Mutating an antibody Fv against a 14-3-3 domain-containing protein

The target was a 14-3-3 domain-containing protein from Lithocarpus litseifolius.

Target sequence: MAVAASAREENVYMGKLAEQAQRYEEMVEFMEKVSAAVKSKELTIEERNLLSVAYKNVIGARRALWRIISSIE

Starting Fv, numbered sequentially along each chain: VH: EVKLVESGGGLVQPGGSLRLSCATSGFTFSSYFMAWVRQPPGKALEWLAFILNFILDDTTDYSASVKGRFTISRDNSQSILYLQMNTLRAEDSATYYCARMRVVTYPLEYWGQGTLVTVSA VL: QVLMTQTPLSLPVSLGDQASISCRSSQSVLSSIASFDPEWYLQKPGQSPKLLIYKVSNRFSGVPDRFSGSGSGTDFTLKISRVEAEDLGVYYCFQSLPNPFTFGGGTKLEIK

Predicted complex (target, then binder):
């Protein structure tokens, strides 16, 4: 009988799947559920790195496109 | 329940300084982006600054109208957001709001009640 | 800088009327990630602004279904199907993509 993963473990797993699929907004949603369940200093190094990757990709993608749009003028 | 409460507004002379505080509760403060927005009397809303969360090193950015004069900061241990306002001008007279931001679309989900700043000689 | 132009500036209505408020952005949408998806805020007299609509058409928690948002590209609309007294105030559209974030100039919904 398999032991059911905690909600935290499931959200980390789904975050990694979303990263592999390059679905970074979904990755943020999964990893924020992890972050909301605990205080900031209780996040593991892996969880912090996943959050950082998710945020940087969401923000970086928008910033890069903004720069491209602005340069076309 | 999410609560945001601004304080520190008042009457100040041009060239003066004020520090606004936004006390927060009901959420894990360090995990959220935060913003300051102002509204001059009878005028439209103006975004001023944001500060990202601890994962992104509390990175800040400012509108051109306040850059170099205002500093947004946060104390994650006390769950307080700050706005240090230096070199105040008459056009900075406004009600100042703090707001919580959602990272994906950056909407200003929850707002405080505001604190009035009046810059007058 | 993205400019958000709202019309009308003032919208007098009778209670129970339908109301329609327009917001036009100075830049068009290229993709969903880079889109200028406006939010809509209501500021009731003497109160702070409150979020109504995000990502064009999604109602925030607790917002009545008489509020609806629509639009694409540079043209966006907020509709109120049956105006109630609690809906009176100033409506702002807002874009929250890269700096600077910008609000529209506001539309005052008021009794005729």

All structures and binding outcomes described here were computed, and none was measured.

The first candidate combined heavy F54L, L56N and T105D, and was predicted to bind far worse than the starting template. Heavy F54 had rested on target S40 and L43, heavy L56 on target Y55, and heavy T105 had grazed target R62. The candidate could not be placed reliably, and no single mutation could be blamed.

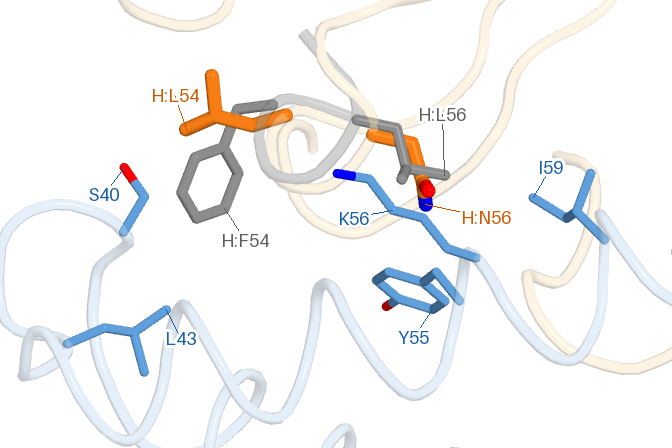
Heavy L56N and F54L are overlaid on the template's pose near target S40, L43 and Y55, with old side chains gray, new ones orange and target residues blue. Only one of the repeated predictions is pictured each time, with dashes for its possible hydrogen bonds; the description keeps to bonds found in a majority of the models.

With heavy F33Y, F54Q and V104P, predicted affinity decreased sharply. In the template, heavy F33 skimmed target I59, heavy F54 covered target S40 and L43, and heavy V104 met target E25 and V28 while its backbone hydrogen-bonded to target R62. Proline may have distorted that backbone, but no dependable structure emerged to show it.

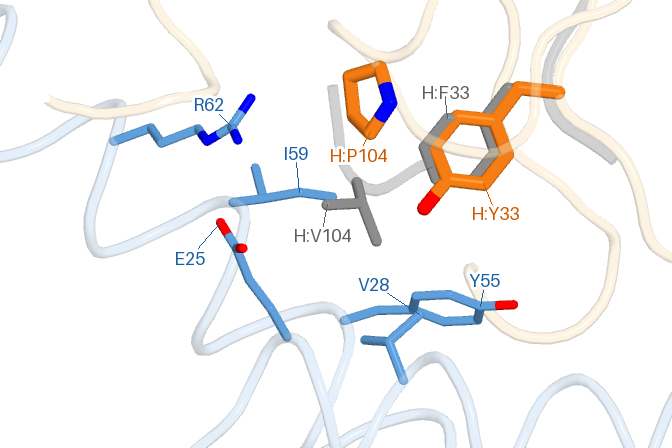
Heavy V104P and F33Y are overlaid on the template's pose beside target E25, V28, I59 and R62.

Heavy F33H together with light L97I and P98Q increased predicted affinity greatly. Heavy H33 traded a faint touch on target I59 for packing against Y55, and light I97 lay on target L65 and I69 where leucine had met R62. Light Q98 kept proline's contact with target W66, added I69, and hydrogen-bonded to S70 and E73. Matching aliphatic side chains and supplying an amide for polar partners plausibly helped, though the contributions could not be separated. This candidate became the template.

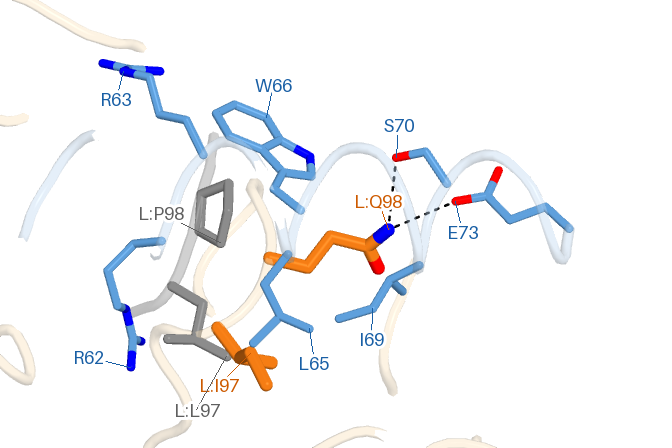
Light L97I and P98Q appear with target R62, L65, W66, I69, S70 and E73.

Heavy L56M, in CDR-H2, was predicted to bind better. Leucine had packed only against target Y55, whereas methionine also reached K56 and I59, probably because its longer, flexible chain could follow the helix. Elsewhere, heavy F50, L52 and Y106 gained contacts with target W66, I59 and R62, respectively, while light Q98 left target W66. The mutation was carried forward.

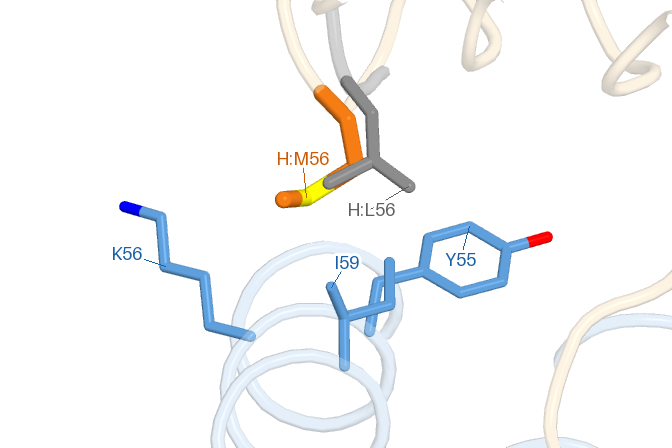
Heavy L56M is shown with target Y55, K56 and I59.

Heavy T28Y, in CDR-H1, increased predicted affinity. Threonine had leaned on target K39 alone, but tyrosine spread across A36, A37, V38 and K39, where a helix runs into a loop. The broad ring likely covered surface beyond threonine's reach. It joined the template.

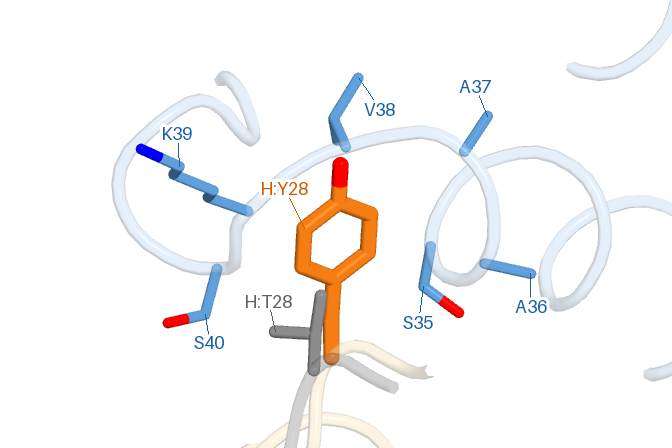
Heavy T28Y is drawn beside target residues S35 through S40.

The heavy Y106W candidate was predicted to bind far worse. This CDR-H3 tyrosine had sat against target R62 and W66, and tryptophan met I59 instead. Heavy Y28, F50 and L52 also lost contacts, suggesting that the bulkier ring disturbed the wider fit.

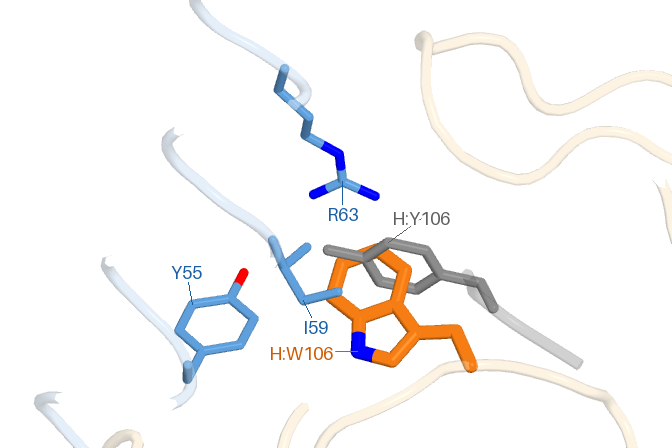
Heavy Y106W appears near target Y55, I59 and R63, with the template overlaid on the candidate's pose.

Light S96D, in CDR-L3, left predicted affinity about the same. Serine had made backbone hydrogen bonds with target R62 and W66 and a further bond to R62, while aspartate only brushed both. Light Q1 also lost its bond to target E73. The contacts did not explain why this cost so little, and the template kept serine.

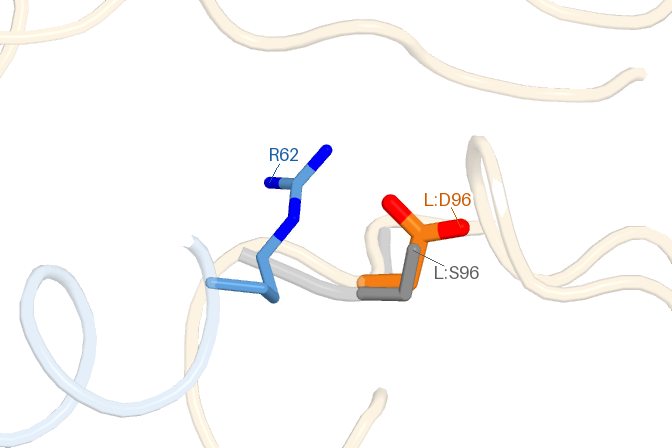
Light S96D is shown next to target R62.

Heavy Y106S brought a large decrease in predicted affinity. Serine held no lasting contact in place of the ring's packing against target R62 and W66. Heavy F50, L52 and N53 lost packing too, although light I97 picked up target R62. With both a larger and a smaller residue faring badly, the site appeared to suit tyrosine's size and shape.

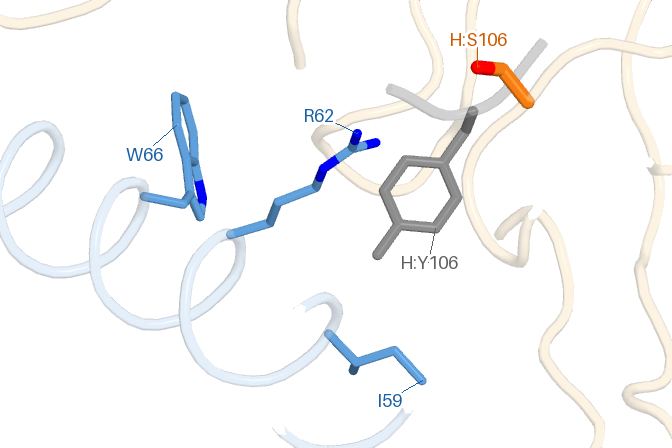
Heavy Y106S is drawn with target I59, R62 and W66.

A candidate carrying heavy M56T, heavy V104S and light F101L was predicted to bind much worse. Heavy M56 had contacted target Y55, K56 and I59, heavy V104 target E25, V58 and R62, and light F101 target W66. Each mutation removed nonpolar bulk, a possible cause, but the complex was too uncertain to reveal new contacts.

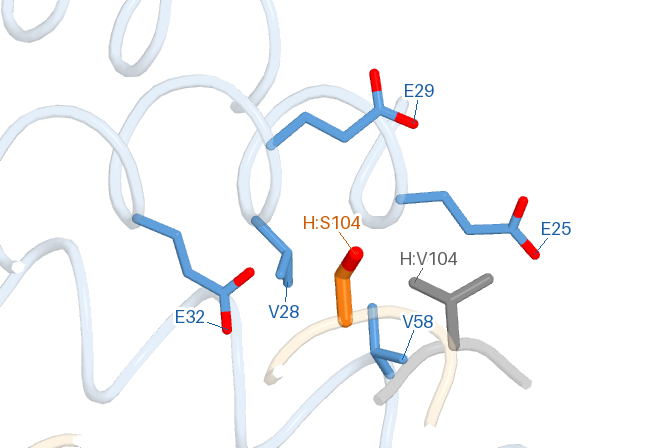
Heavy V104S is overlaid on the template's pose near target E25, V28 and V58.

After heavy H33Y, predicted affinity decreased steeply. Histidine had packed against target Y55, whereas tyrosine only grazed Y55 and I59. Heavy F50 and L52 lost their packing, and heavy D61 its salt bridge to target R63. The original phenylalanine had also made little contact, so this CDR-H1 position seemed to prefer the smaller, polar ring.

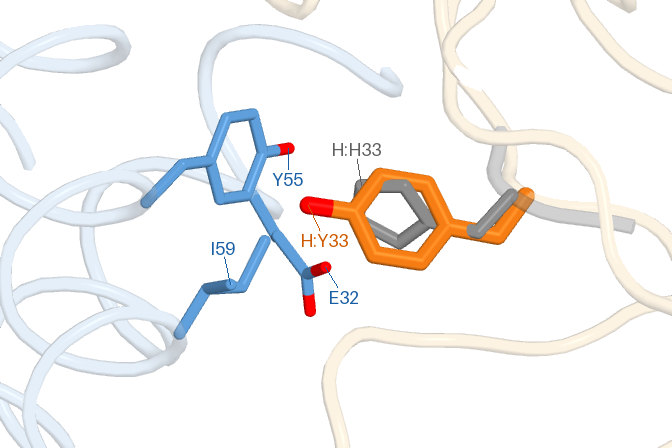
Heavy H33Y appears with target E32, Y55 and I59.

Heavy F54L on its own was predicted to bind far worse. Phenylalanine had covered target loop residues S40 and L43, but leucine scarcely reached S40, and a new hydrogen bond from heavy S31 to that serine did not compensate. The loop probably needed the broad aromatic face, consistent with both earlier combinations that removed it.

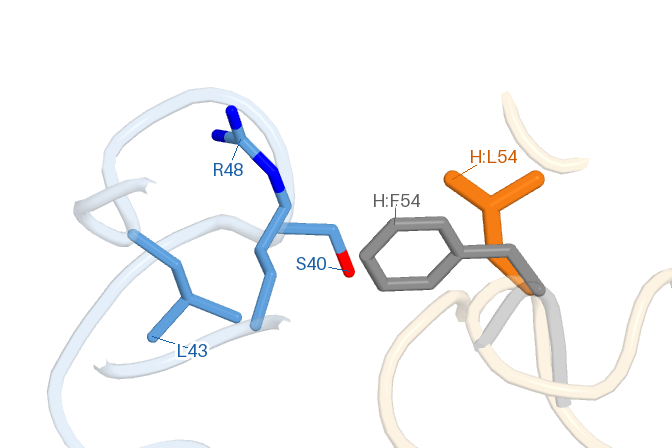
Heavy F54L is shown beside target S40, L43 and R48.

Light I33M, in CDR-L1, made little difference to predicted affinity. Glancing contacts with target L65 and I72 gave way to an equally faint one with I68, and light Q98 lost its hydrogen bond to target E73. The position seemed peripheral, and the mutation was not kept.

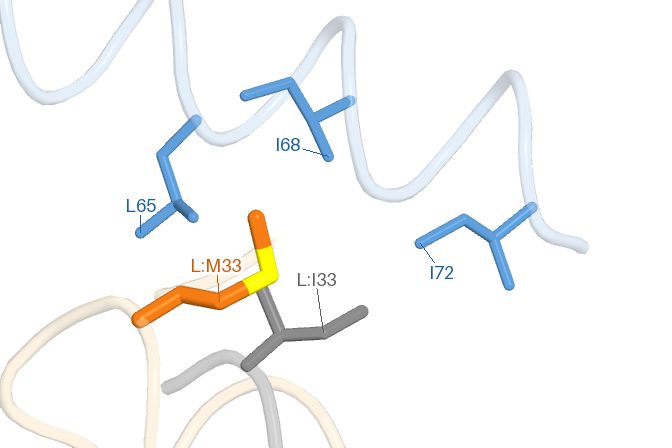
Light I33M is drawn near target L65, I68 and I72.

The heavy I55V candidate was predicted to bind about as well as the template. Valine gave up target R48 but preserved isoleucine's packing against L51, S52 and Y55, suggesting that the reach to R48 was dispensable. Isoleucine stayed in the template.

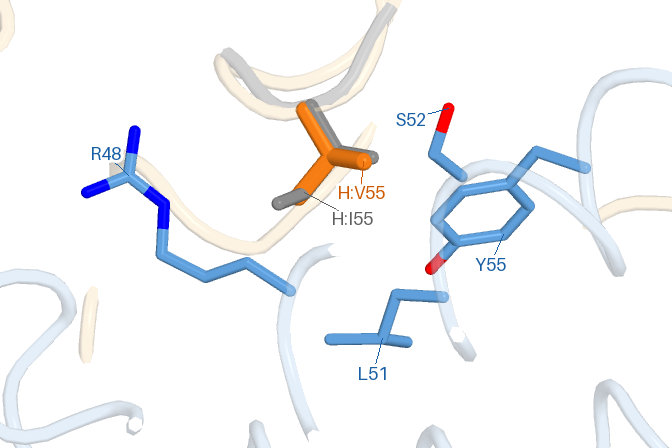
Heavy I55V appears with target R48, L51, S52 and Y55.

Heavy N53S decreased predicted affinity greatly. Asparagine had both packed against and hydrogen-bonded to target Y55, while serine found no stable partner. The binder shifted, with heavy Y28 leaving target A36 and A37 and meeting E42. The longer amide side chain may therefore have held the binder in register.

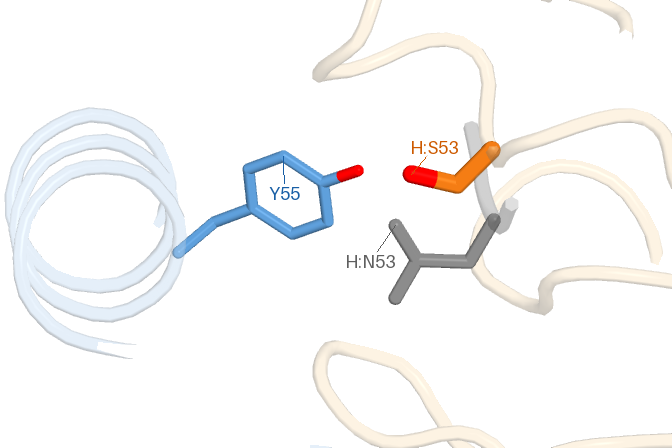
Heavy N53S is shown with target Y55.

Combining heavy Y28T, heavy I55V and light Q98E gave a candidate predicted to bind worse. Heavy T28 retained only target K39, and heavy V55 again lost target R48. Light E98 stayed on target I69 but put a negative charge near E73, glutamine's former hydrogen-bond partner. Since valine alone had been neutral, the lost ring, the charge repulsion or both were the likelier causes.

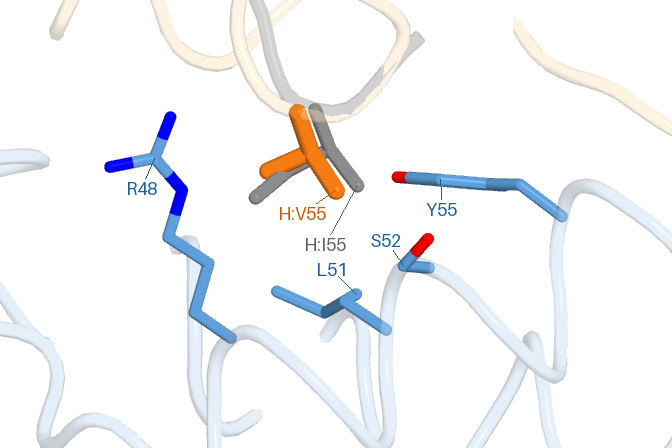
Heavy I55V, one of this candidate's mutations, is drawn with target R48, L51, S52 and Y55.

With heavy L52R, the Fv was predicted to bind much worse. Leucine had rested on target I59, and arginine made no persistent contact. Heavy F50, N53 and V103 lost packing, despite some gains elsewhere. A long, charged side chain was presumably a poor match for this hydrophobic spot.

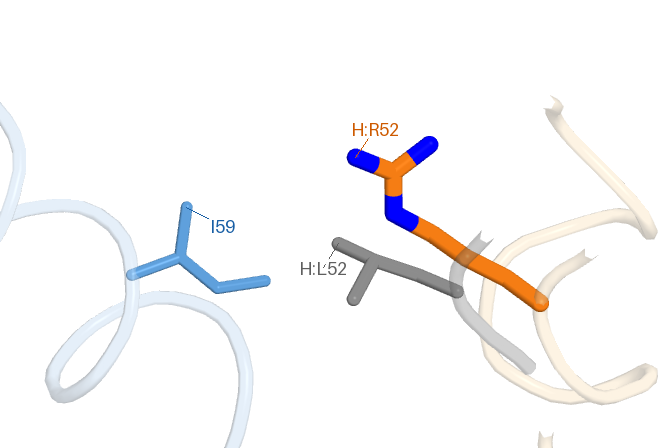
Heavy L52R appears beside target I59.

Heavy I55W, heavy Y106D and light F101M together caused a steep decrease in predicted affinity. They replaced the isoleucine lying on target R48, L51, S52 and Y55, and two rings that met target W66. Crowding and lost aromatic packing were both plausible, but no trustworthy placement was available to distinguish them.

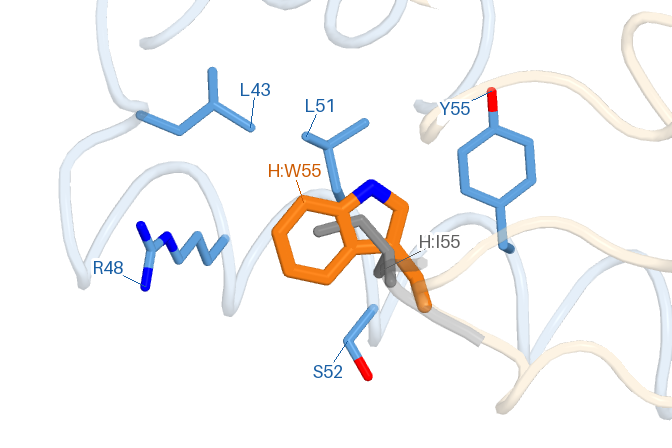
Heavy I55W is shown with target L43, R48, L51, S52 and Y55.

Heavy I55L was predicted to bind far worse. Leucine kept target R48 and L51 but lost S52 and Y55, and the hydrogen bond from heavy N53 to target Y55 disappeared. Valine, which like isoleucine branches at the beta carbon, had been tolerated, so branching near the backbone seemed to matter more than volume.

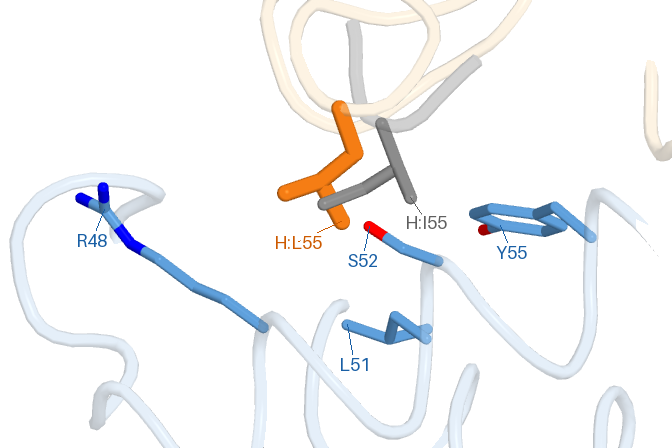
Heavy I55L is drawn beside target R48, L51, S52 and Y55.

The best design overall was the template carrying heavy T28Y, F33H and L56M with light L97I and P98Q. It was predicted to bind far better than the starting Fv, with a confidently modelled interface.

Final Fv: VH: EVKLVESGGGLVQPGGSLRLSCATSGFYFSSYHMAWVRQPPGKALEWLAFILNFIMDDTTDYSASVKGRFTISRDNSQSILYLQMNTLRAEDSATYYCARMRVVTYPLEYWGQGTLVTVSA VL: QVLMTQTPLSLPVSLGDQASISCRSSQSVLSSIASFDPEWYLQKPGQSPKLLIYKVSNRFSGVPDRFSGSGSGTDFTLKISRVEAEDLGVYYCFQSIQNPFTFGGGTKLEIK

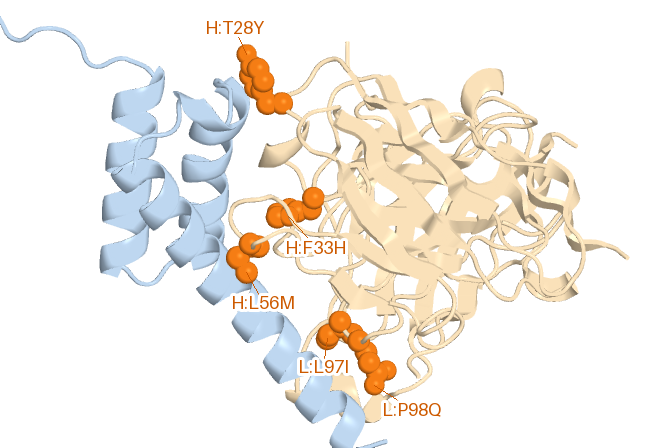
The whole final complex shows the target in pale blue and the binder in pale orange, with side chains changed from the start as orange spheres.

The predictions favored a close heavy-chain fit around target Y55 and I59: histidine at heavy 33, nonpolar leucine at 52, asparagine's amide at 53, beta-branched isoleucine or valine at 55, and flexible methionine at 56. They also favored aromatic rings on either side, with heavy Y28 over target A36 to K39, heavy F54 on target S40 and L43, and heavy Y106 against target R62 and W66. Light I97 on target L65 and I69, and neutral light Q98 beside target E73, were favored as part of a combination with heavy H33.

Light 33 and 96 each tolerated the one mutation tried, without predicted gain. The predictions argued against shrinking heavy N53 or F54, enlarging heavy H33, resizing heavy Y106, and placing arginine at heavy 52 or leucine at heavy 55. Less certainly, they also disfavored an acidic side chain next to target E73.